Designing an antibody Fv against a bacterial acylphosphatase

A tryptophan stands out on one helix of this bacterial acylphosphatase, its broad aromatic ring set among aspartates and arginines. The starting antibody Fv is modelled across that helix and a neighbouring strand.

Target sequence: MDDGAASGSRARVRAVVRGRVQGVGYRWSARIAAERLALGGFATNRPDGSVLVEAEGPPADVDALLDWLRRGPPGALVTAVDAESVPPDGDTVFRII

Starting design: VH: QVQLVQSGAEVKKPGSSVKVSCKASGGTEKISQISWVRQAPGQGLEWMGWIFIIFDEINYAQKFQGRVIITADESSNTAYMELNSLKSEDTAVYYCAKEPNFLNQKTTTRLYDALDIWGQGTMVTVSS VL: DIVLTQTPLSLPVSLGDQASISCRSSQSFLYEEGDDNLHWYLQKPGQSPKLLIYKVSNRASGVPDRFSGSGSGTDFTLKISRVEAEDLGVYFCSQELFGTGYTFGAGTKLELK

Co-folded model of the target and the binder:
Amino acid sequence: MDDGAASGSRARVRAVVRGRVQGVGYRWSARIAAERLALGGFATNRPDGSVLVEAEGPPADVDALLDWLRRGPPGALVTAVDAESVPPDGDTVFRII
Amino acid sequence: QVQLVQSGAEVKKPGSSVKVSCKASGGTEKISQISWVRQAPGQGLEWMGWIFIIFDEINYAQKFQGRVIITADESSNTAYMELNSLKSEDTAVYYCAKEPNFLNQKTTTRLYDALDIWGQGTMVTVSS
Amino acid sequence: DIVLTQTPLSLPVSLGDQASISCRSSQSFLYEEGDDNLHWYLQKPGQSPKLLIYKVSNRASGVPDRFSGSGSGTDFTLKISRVEAEDLGVYFCSQELFGTGYTFGAGTKLELK
């Protein structure tokens, strides 16, 4: 029963990752990174060749994931990451979809 | 805004080692990555490496491979740079630096990787 | 490896002059329509470097509009429309290569004539 405790603040971001980012294990690596940060959300390939990532959790941890997205895994060439704040959705698990 | 506070100046003999610390303070940000950059007197800036603390990912500049060890203590928000087998040419100011926090943007932002926040620098003098 | 070549290495000026500093990269990393990872820093005597311009042409917070950056491909320029005393120091260009590290130019010292 958690009626008197304040929740920690939560942030959710939507990030579009561009470059040579599909077929290089990007979504798998993003999930690993998000899980180490205990973030919820998802990563998915888009038809235009980009990877869409949404991540949710404590703001500092979301920001750390954004820093990782700019670099990506070995073999990826990330040329841009465009991020925006979106409302939290309550995700506690990070999935590849 | 977070500040990076470095350990104090050191005087070392050739062949010894130095370990410089860099502690994040004054903000709510978690330190996710730190770069180390040095500057010999009257010279330019030379990147030494970075650590991506949360993921145990480290990348060293080729020039320093085998001599530099970059580590971090996540619980204390502190990064460390250790340089071994010191020579007089290693006399320099050693800086830690980090990229900006993007989360407080109001709408949409293109992320960038410039070094926005710098420590005050640590003078290391290597003299025979 | 990327090599960044700055010219000139020393730029004597009078206050109020225009100043122009060149940075040439040995490689082109064109990220989406001129989104190159070329940055400019100013280091005043006895101070840490300070970010002035990121991604070629974007002024960092608090940087006066007399500073402007331009360029693409391998050729980049920092301009100061009217040099003030607080602008004196050493200017460095920098480029980050695909997560592998930072490269800095040798620096351009902006100093009074």

All structures and binding outcomes here come from computation, not experiment. Antibody residues carry H: for the heavy chain or L: for the light chain and are numbered sequentially along each; target residues have no prefix.

At the start, H:F52 and H:F55 in CDR-H2 rest against the tryptophan, W68. CDR-H3 makes backbone hydrogen bonds with strand residues V81 and A83, while its H:L111 side chain nestles against L66, R70 and V81. H:E99 and L:E96 form salt bridges with R71.

Variant 1. H:F102Y leaves predicted affinity about the same, so the starting design remains the running best. This CDR-H3 residue keeps its backbone hydrogen bond to D63, and tyrosine adds contact with L66 to no evident benefit.

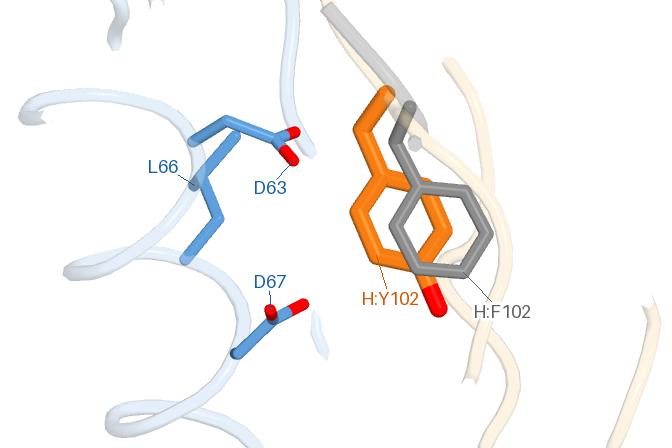
H:F102Y beside D63, L66 and D67, with the old side chain gray, the new one orange and target residues blue. Throughout, dashed lines are the polar contacts of just the one model drawn; the text counts only contacts that most of the models share.

Variant 2. H:T28S, H:L111G and L:N37T together score below the running best and are dropped. Glycine loses the leucine's packing against L66, R70 and V81, along with its backbone hydrogen bond to V81. The other positions, in CDR-H1 and CDR-L1, have little or no target contact either way, making the missing leucine the likeliest cause.

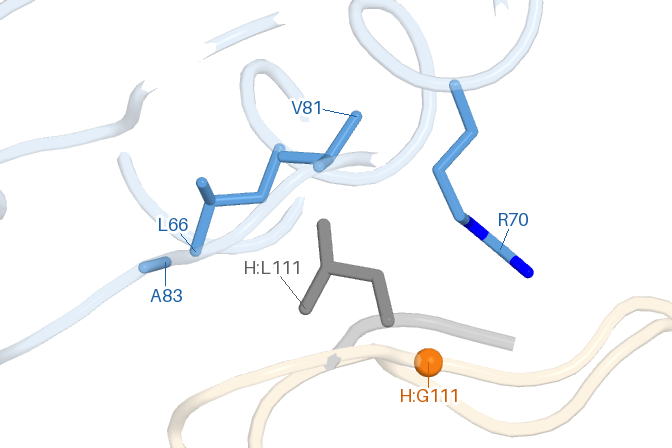
H:L111G with target residues L66, R70, V81 and A83.

Variant 3. With H:I53S, H:F102Y, H:T107P and H:T109I, predicted affinity increases, and all four enter the running best. In CDR-H3, H:P107 makes a backbone hydrogen bond with S85, which threonine only grazed; proline may steady the loop along the strand. H:I109 preserves the backbone bond to A83, and H:Y102 again reaches L66. H:S53 stays off the target, although nearby H:D56 gains a salt bridge with R36. No single substitution can be credited.

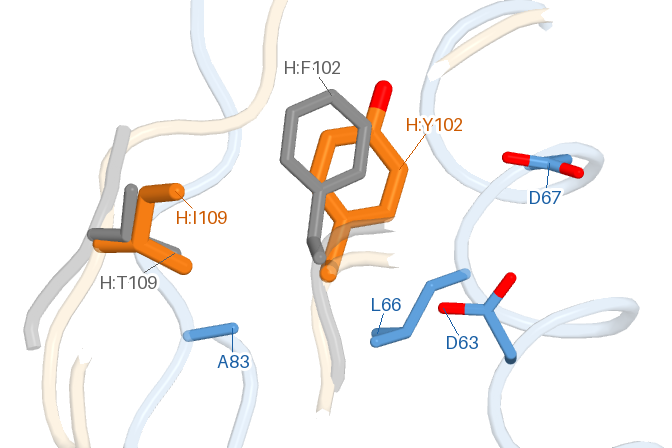
H:F102Y and H:T109I with D63, L66, D67 and A83.

Variant 4. H:L111W is predicted to bind far more weakly and is discarded. The variant cannot be placed reliably on the target, so its contacts are unknown. Tryptophan is probably too bulky for the space leucine occupies against L66 and V81.

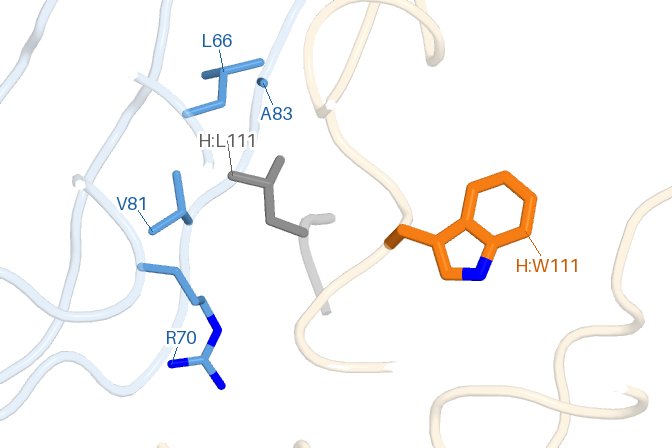
H:L111W laid onto the earlier design's pose, beside L66, R70, V81 and A83.

Variant 5. H:Y102K, H:T108L and L:Y31Q score level with the running best, which stands. H:K102 adds a salt bridge to D67, and H:L108 settles against A83 and E84, which threonine merely brushed. Meanwhile, L:Q31 loses the tyrosine's contact with T79, and the H:P107 backbone bond to S85 disappears. Gains and losses may cancel.

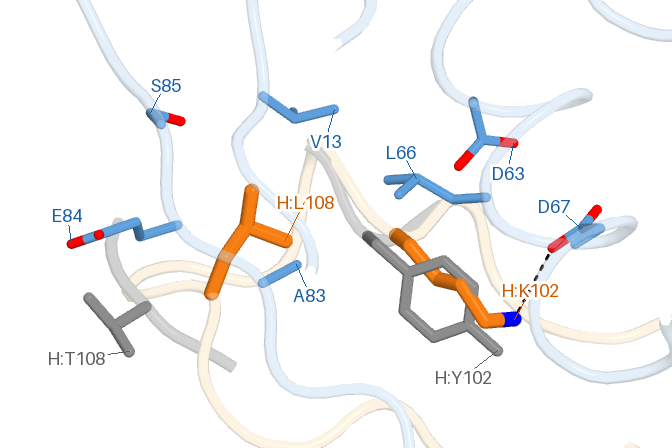
H:Y102K and H:T108L among target residues including D63, D67, A83 and E84.

Variant 6. Combining H:F52N, H:F55L, H:T108Y and H:L111F decreases predicted affinity sharply, and none is kept. H:F52 lay against D67, W68 and R71, whereas the small, polar asparagine scarcely reaches W68. H:L55 retains A33 and W68 but exchanges L37 for I32, and H:Y108 only skims A83. H:F111 keeps the leucine's contacts and adds A83. Losing the ring at H:52 is a plausible cause, though it is not tested alone.

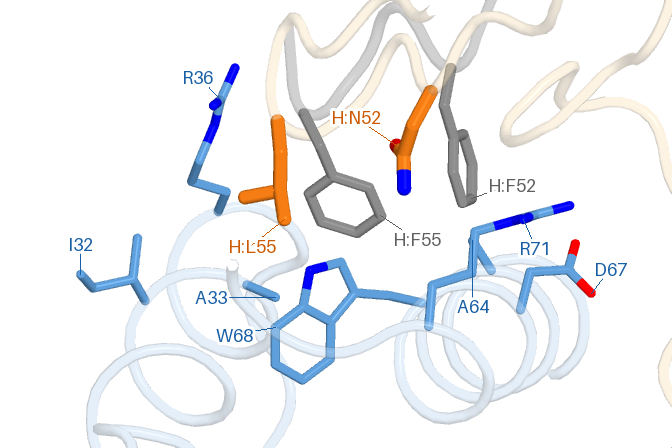
H:F55L and H:F52N with target residues including I32, A33, D67, W68 and R71.

Variant 7. H:I54V, H:L111R and L:F98M score far below the running best and are set aside. Beforehand, H:I54 lightly touches R36 and L37, H:L111 sits against L66 and V81, and L:F98 leans on L77. No dependable pose emerges afterwards. A long, charged arginine would plausibly suit the leucine's hydrophobic patch poorly, but the other substitutions may contribute.

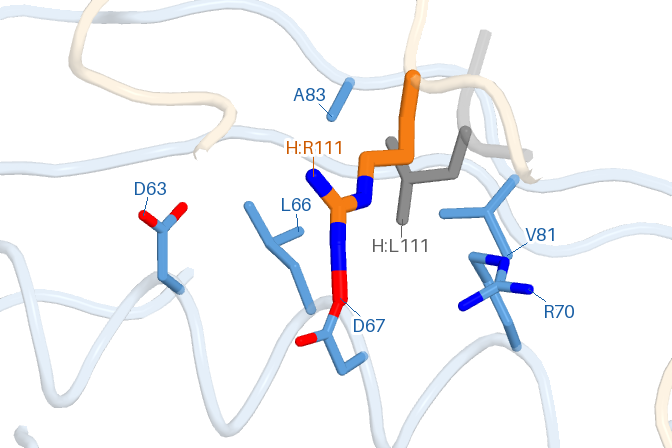
H:L111R with target residues including L66, R70 and V81.

Variant 8. L:T100R makes no appreciable difference to predicted affinity, and the running best is unchanged. Neither threonine nor arginine at this CDR-L3 position holds a lasting contact with the target.

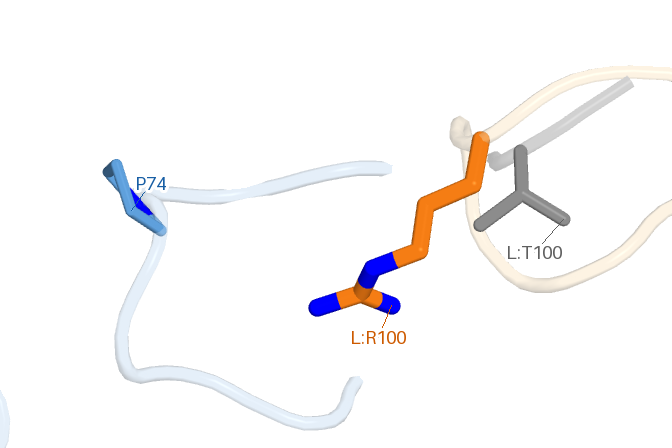
L:T100R with target residue P74.

Variant 9. A design with H:I54F, H:I109V, L:Y31N and L:G99S is predicted to bind more weakly and is not retained. H:F54 gains packing against L37, H:V109 keeps the backbone bond to A83, and L:S99, like glycine, hardly meets R71. L:N31 replaces aromatic packing against T79 with a hydrogen bond to its backbone. These contacts do not clearly explain the decline.

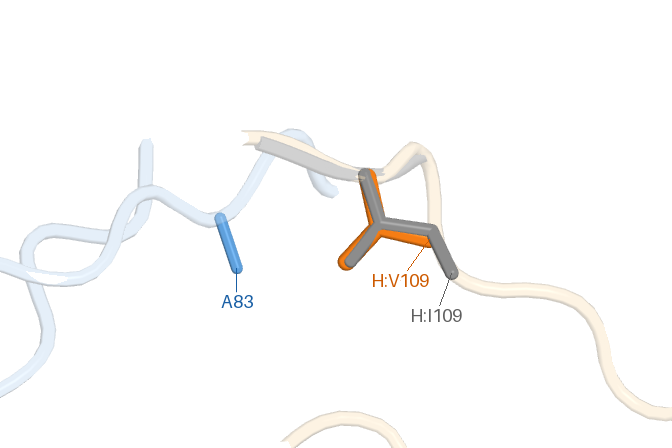
H:I109V beside target residue A83.

Variant 10. L:N37Y increases predicted affinity and joins the running best. Asparagine at this CDR-L1 position only grazes R70, whereas tyrosine hydrogen-bonds to the backbone of T79. Its greater length probably brings a polar group within reach of the strand. Elsewhere, H:N101 gains contact with D63 while H:Y102 loses L66.

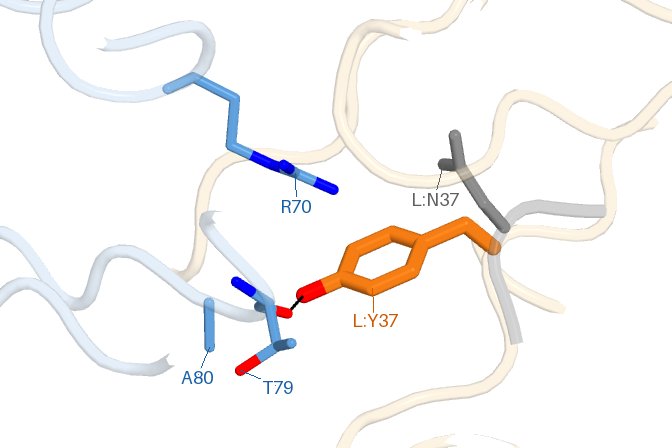
L:N37Y with R70, T79 and A80.

Variant 11. H:F55M is predicted to bind more tightly and is carried forward. Phenylalanine contacts A33, L37 and W68; methionine keeps A33 and W68, gives up L37 and reaches S29 and I32. A flexible, unbranched hydrophobic chain may follow this helical surface better than a rigid ring. Leucine also reaches I32 in variant 6, but the accompanying substitutions obscure its effect.

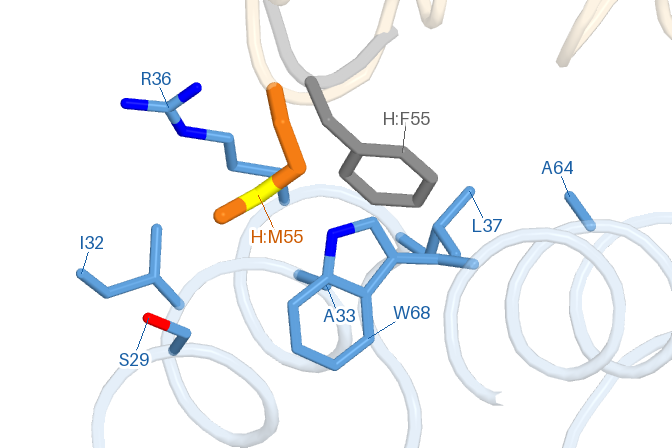
H:F55M among target residues including S29, I32, A33, L37 and W68.

Variant 12. L:E96R scores about the same as the running best and is not adopted. The reversal in CDR-L3 removes a salt bridge with R71 and puts a positive charge near R70, while L:Y102 loses its hydrogen bond to R71. The contacts do not explain why this is tolerated, a caution against assuming that every salt bridge matters.

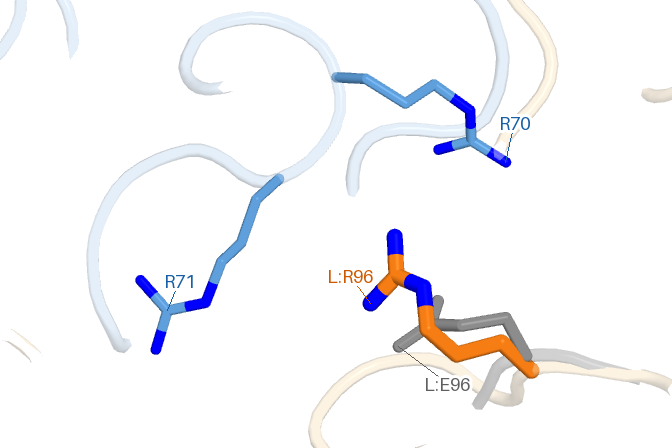
L:E96R beside R70 and R71.

Variant 13. With H:S32M, H:L103K, H:L111N and L:E96Q, predicted affinity decreases steeply, so the running best stands. H:M32 loses the serine's hydrogen bond to D67, and L:Q96 lets go of R71. H:K103 trades packing against P59, V62, D63 and L66 for a salt bridge with D63. H:N111 leaves L66 and V81 and hydrogen-bonds to R70 and V78, and the whole pose shifts. The new polar contacts seem a poor replacement for hydrophobic packing, although the individual effects cannot be separated.

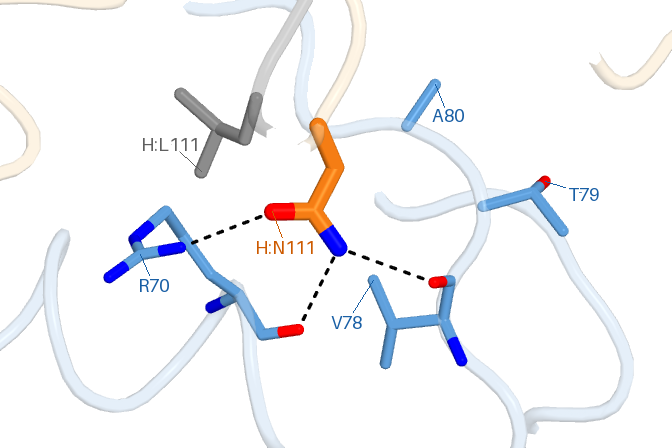
H:L111N with R70, V78, T79 and A80, the old binder laid onto the new pose.

Variant 14. H:D113S, L:E96D and L:T100R together score above the running best and replace it. H:S113 gives up the aspartate's salt bridge with R70, but L:D96 pairs with both R70 and R71, where glutamate engaged only R71. L:F98 also gains a backbone hydrogen bond to R71. L:R100, which changes little alone in variant 8, still has no stable contact. The rearrangement around the target's arginines is therefore the likelier explanation.

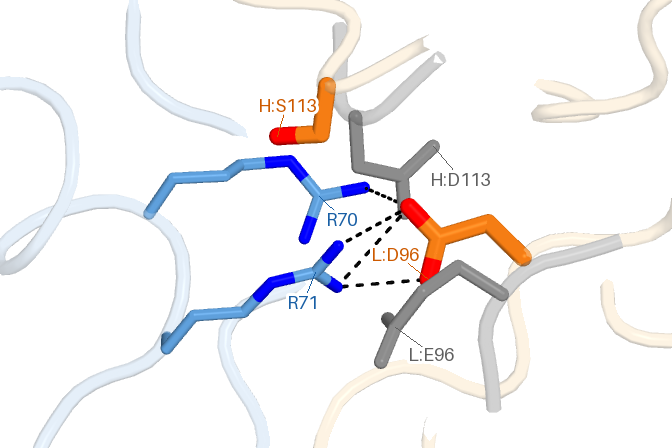
L:E96D and H:D113S with R70 and R71.

Variant 15. H:S113T leaves predicted affinity essentially unchanged, and serine stays. Threonine's extra methyl group probably accounts for closer contact with R70, but H:Y102 loses its contact with L66.

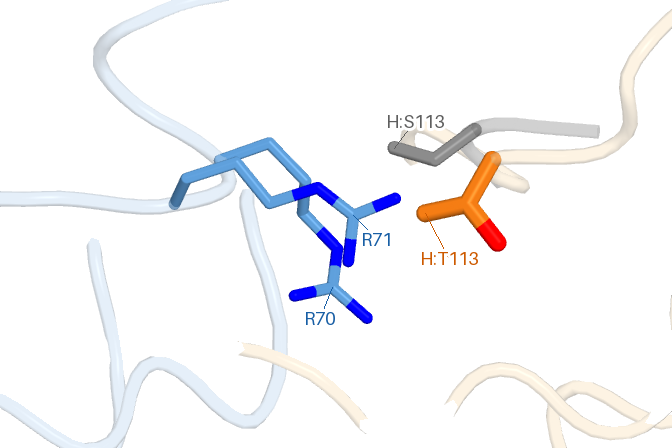
H:S113T beside R70 and R71.

Variant 16. L:Y31F is predicted to bind about as tightly as the running best, which keeps its tyrosine. Both rings lie against L77 and T79, suggesting that the hydroxyl contributes little.

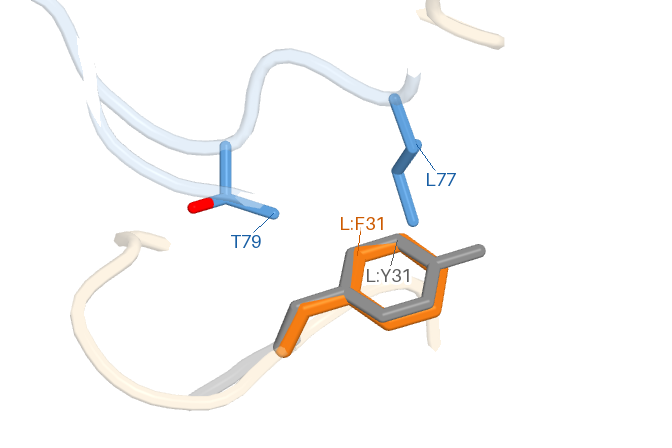
L:Y31F with L77 and T79.

The overall best is variant 14, which has a confidently modelled interface and is predicted to bind far more tightly than the start. It carries H:I53S, H:F55M, H:F102Y, H:T107P, H:T109I, H:D113S, L:N37Y, L:E96D and L:T100R.

Final design: VH: QVQLVQSGAEVKKPGSSVKVSCKASGGTEKISQISWVRQAPGQGLEWMGWIFSIMDEINYAQKFQGRVIITADESSNTAYMELNSLKSEDTAVYYCAKEPNYLNQKPTIRLYSALDIWGQGTMVTVSS VL: DIVLTQTPLSLPVSLGDQASISCRSSQSFLYEEGDDYLHWYLQKPGQSPKLLIYKVSNRASGVPDRFSGSGSGTDFTLKISRVEAEDLGVYFCSQDLFGRGYTFGAGTKLELK

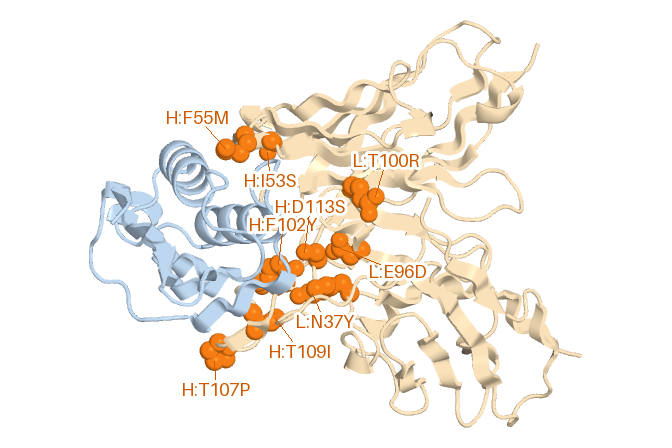
The final complex, with the target pale blue, the binder pale orange and side chains that differ from the start as orange spheres.

Against this target, the predictions favor a CDR-H3 whose backbone pairs with V81, A83 and S85, supported by medium-sized hydrophobic side chains: H:L111 against L66 and V81, and H:L103 against P59 and V62. Around W68, they favor a flexible methionine at H:55 and, less directly, an aromatic ring at H:52. Near T79, they favor a tyrosine at L:37 that reaches the backbone, while either tyrosine or phenylalanine serves at L:31. For R70 and R71, the preferred combination is aspartate at L:96 with a small, neutral residue at H:113, though charge alone is an unreliable guide there.

The predictions argue most clearly against tryptophan at H:111, and every variant that replaces this leucine scores lower. On the weaker evidence of combined substitutions, they also discourage exchanging the hydrophobic packing at H:52 or H:103 for polar side chains.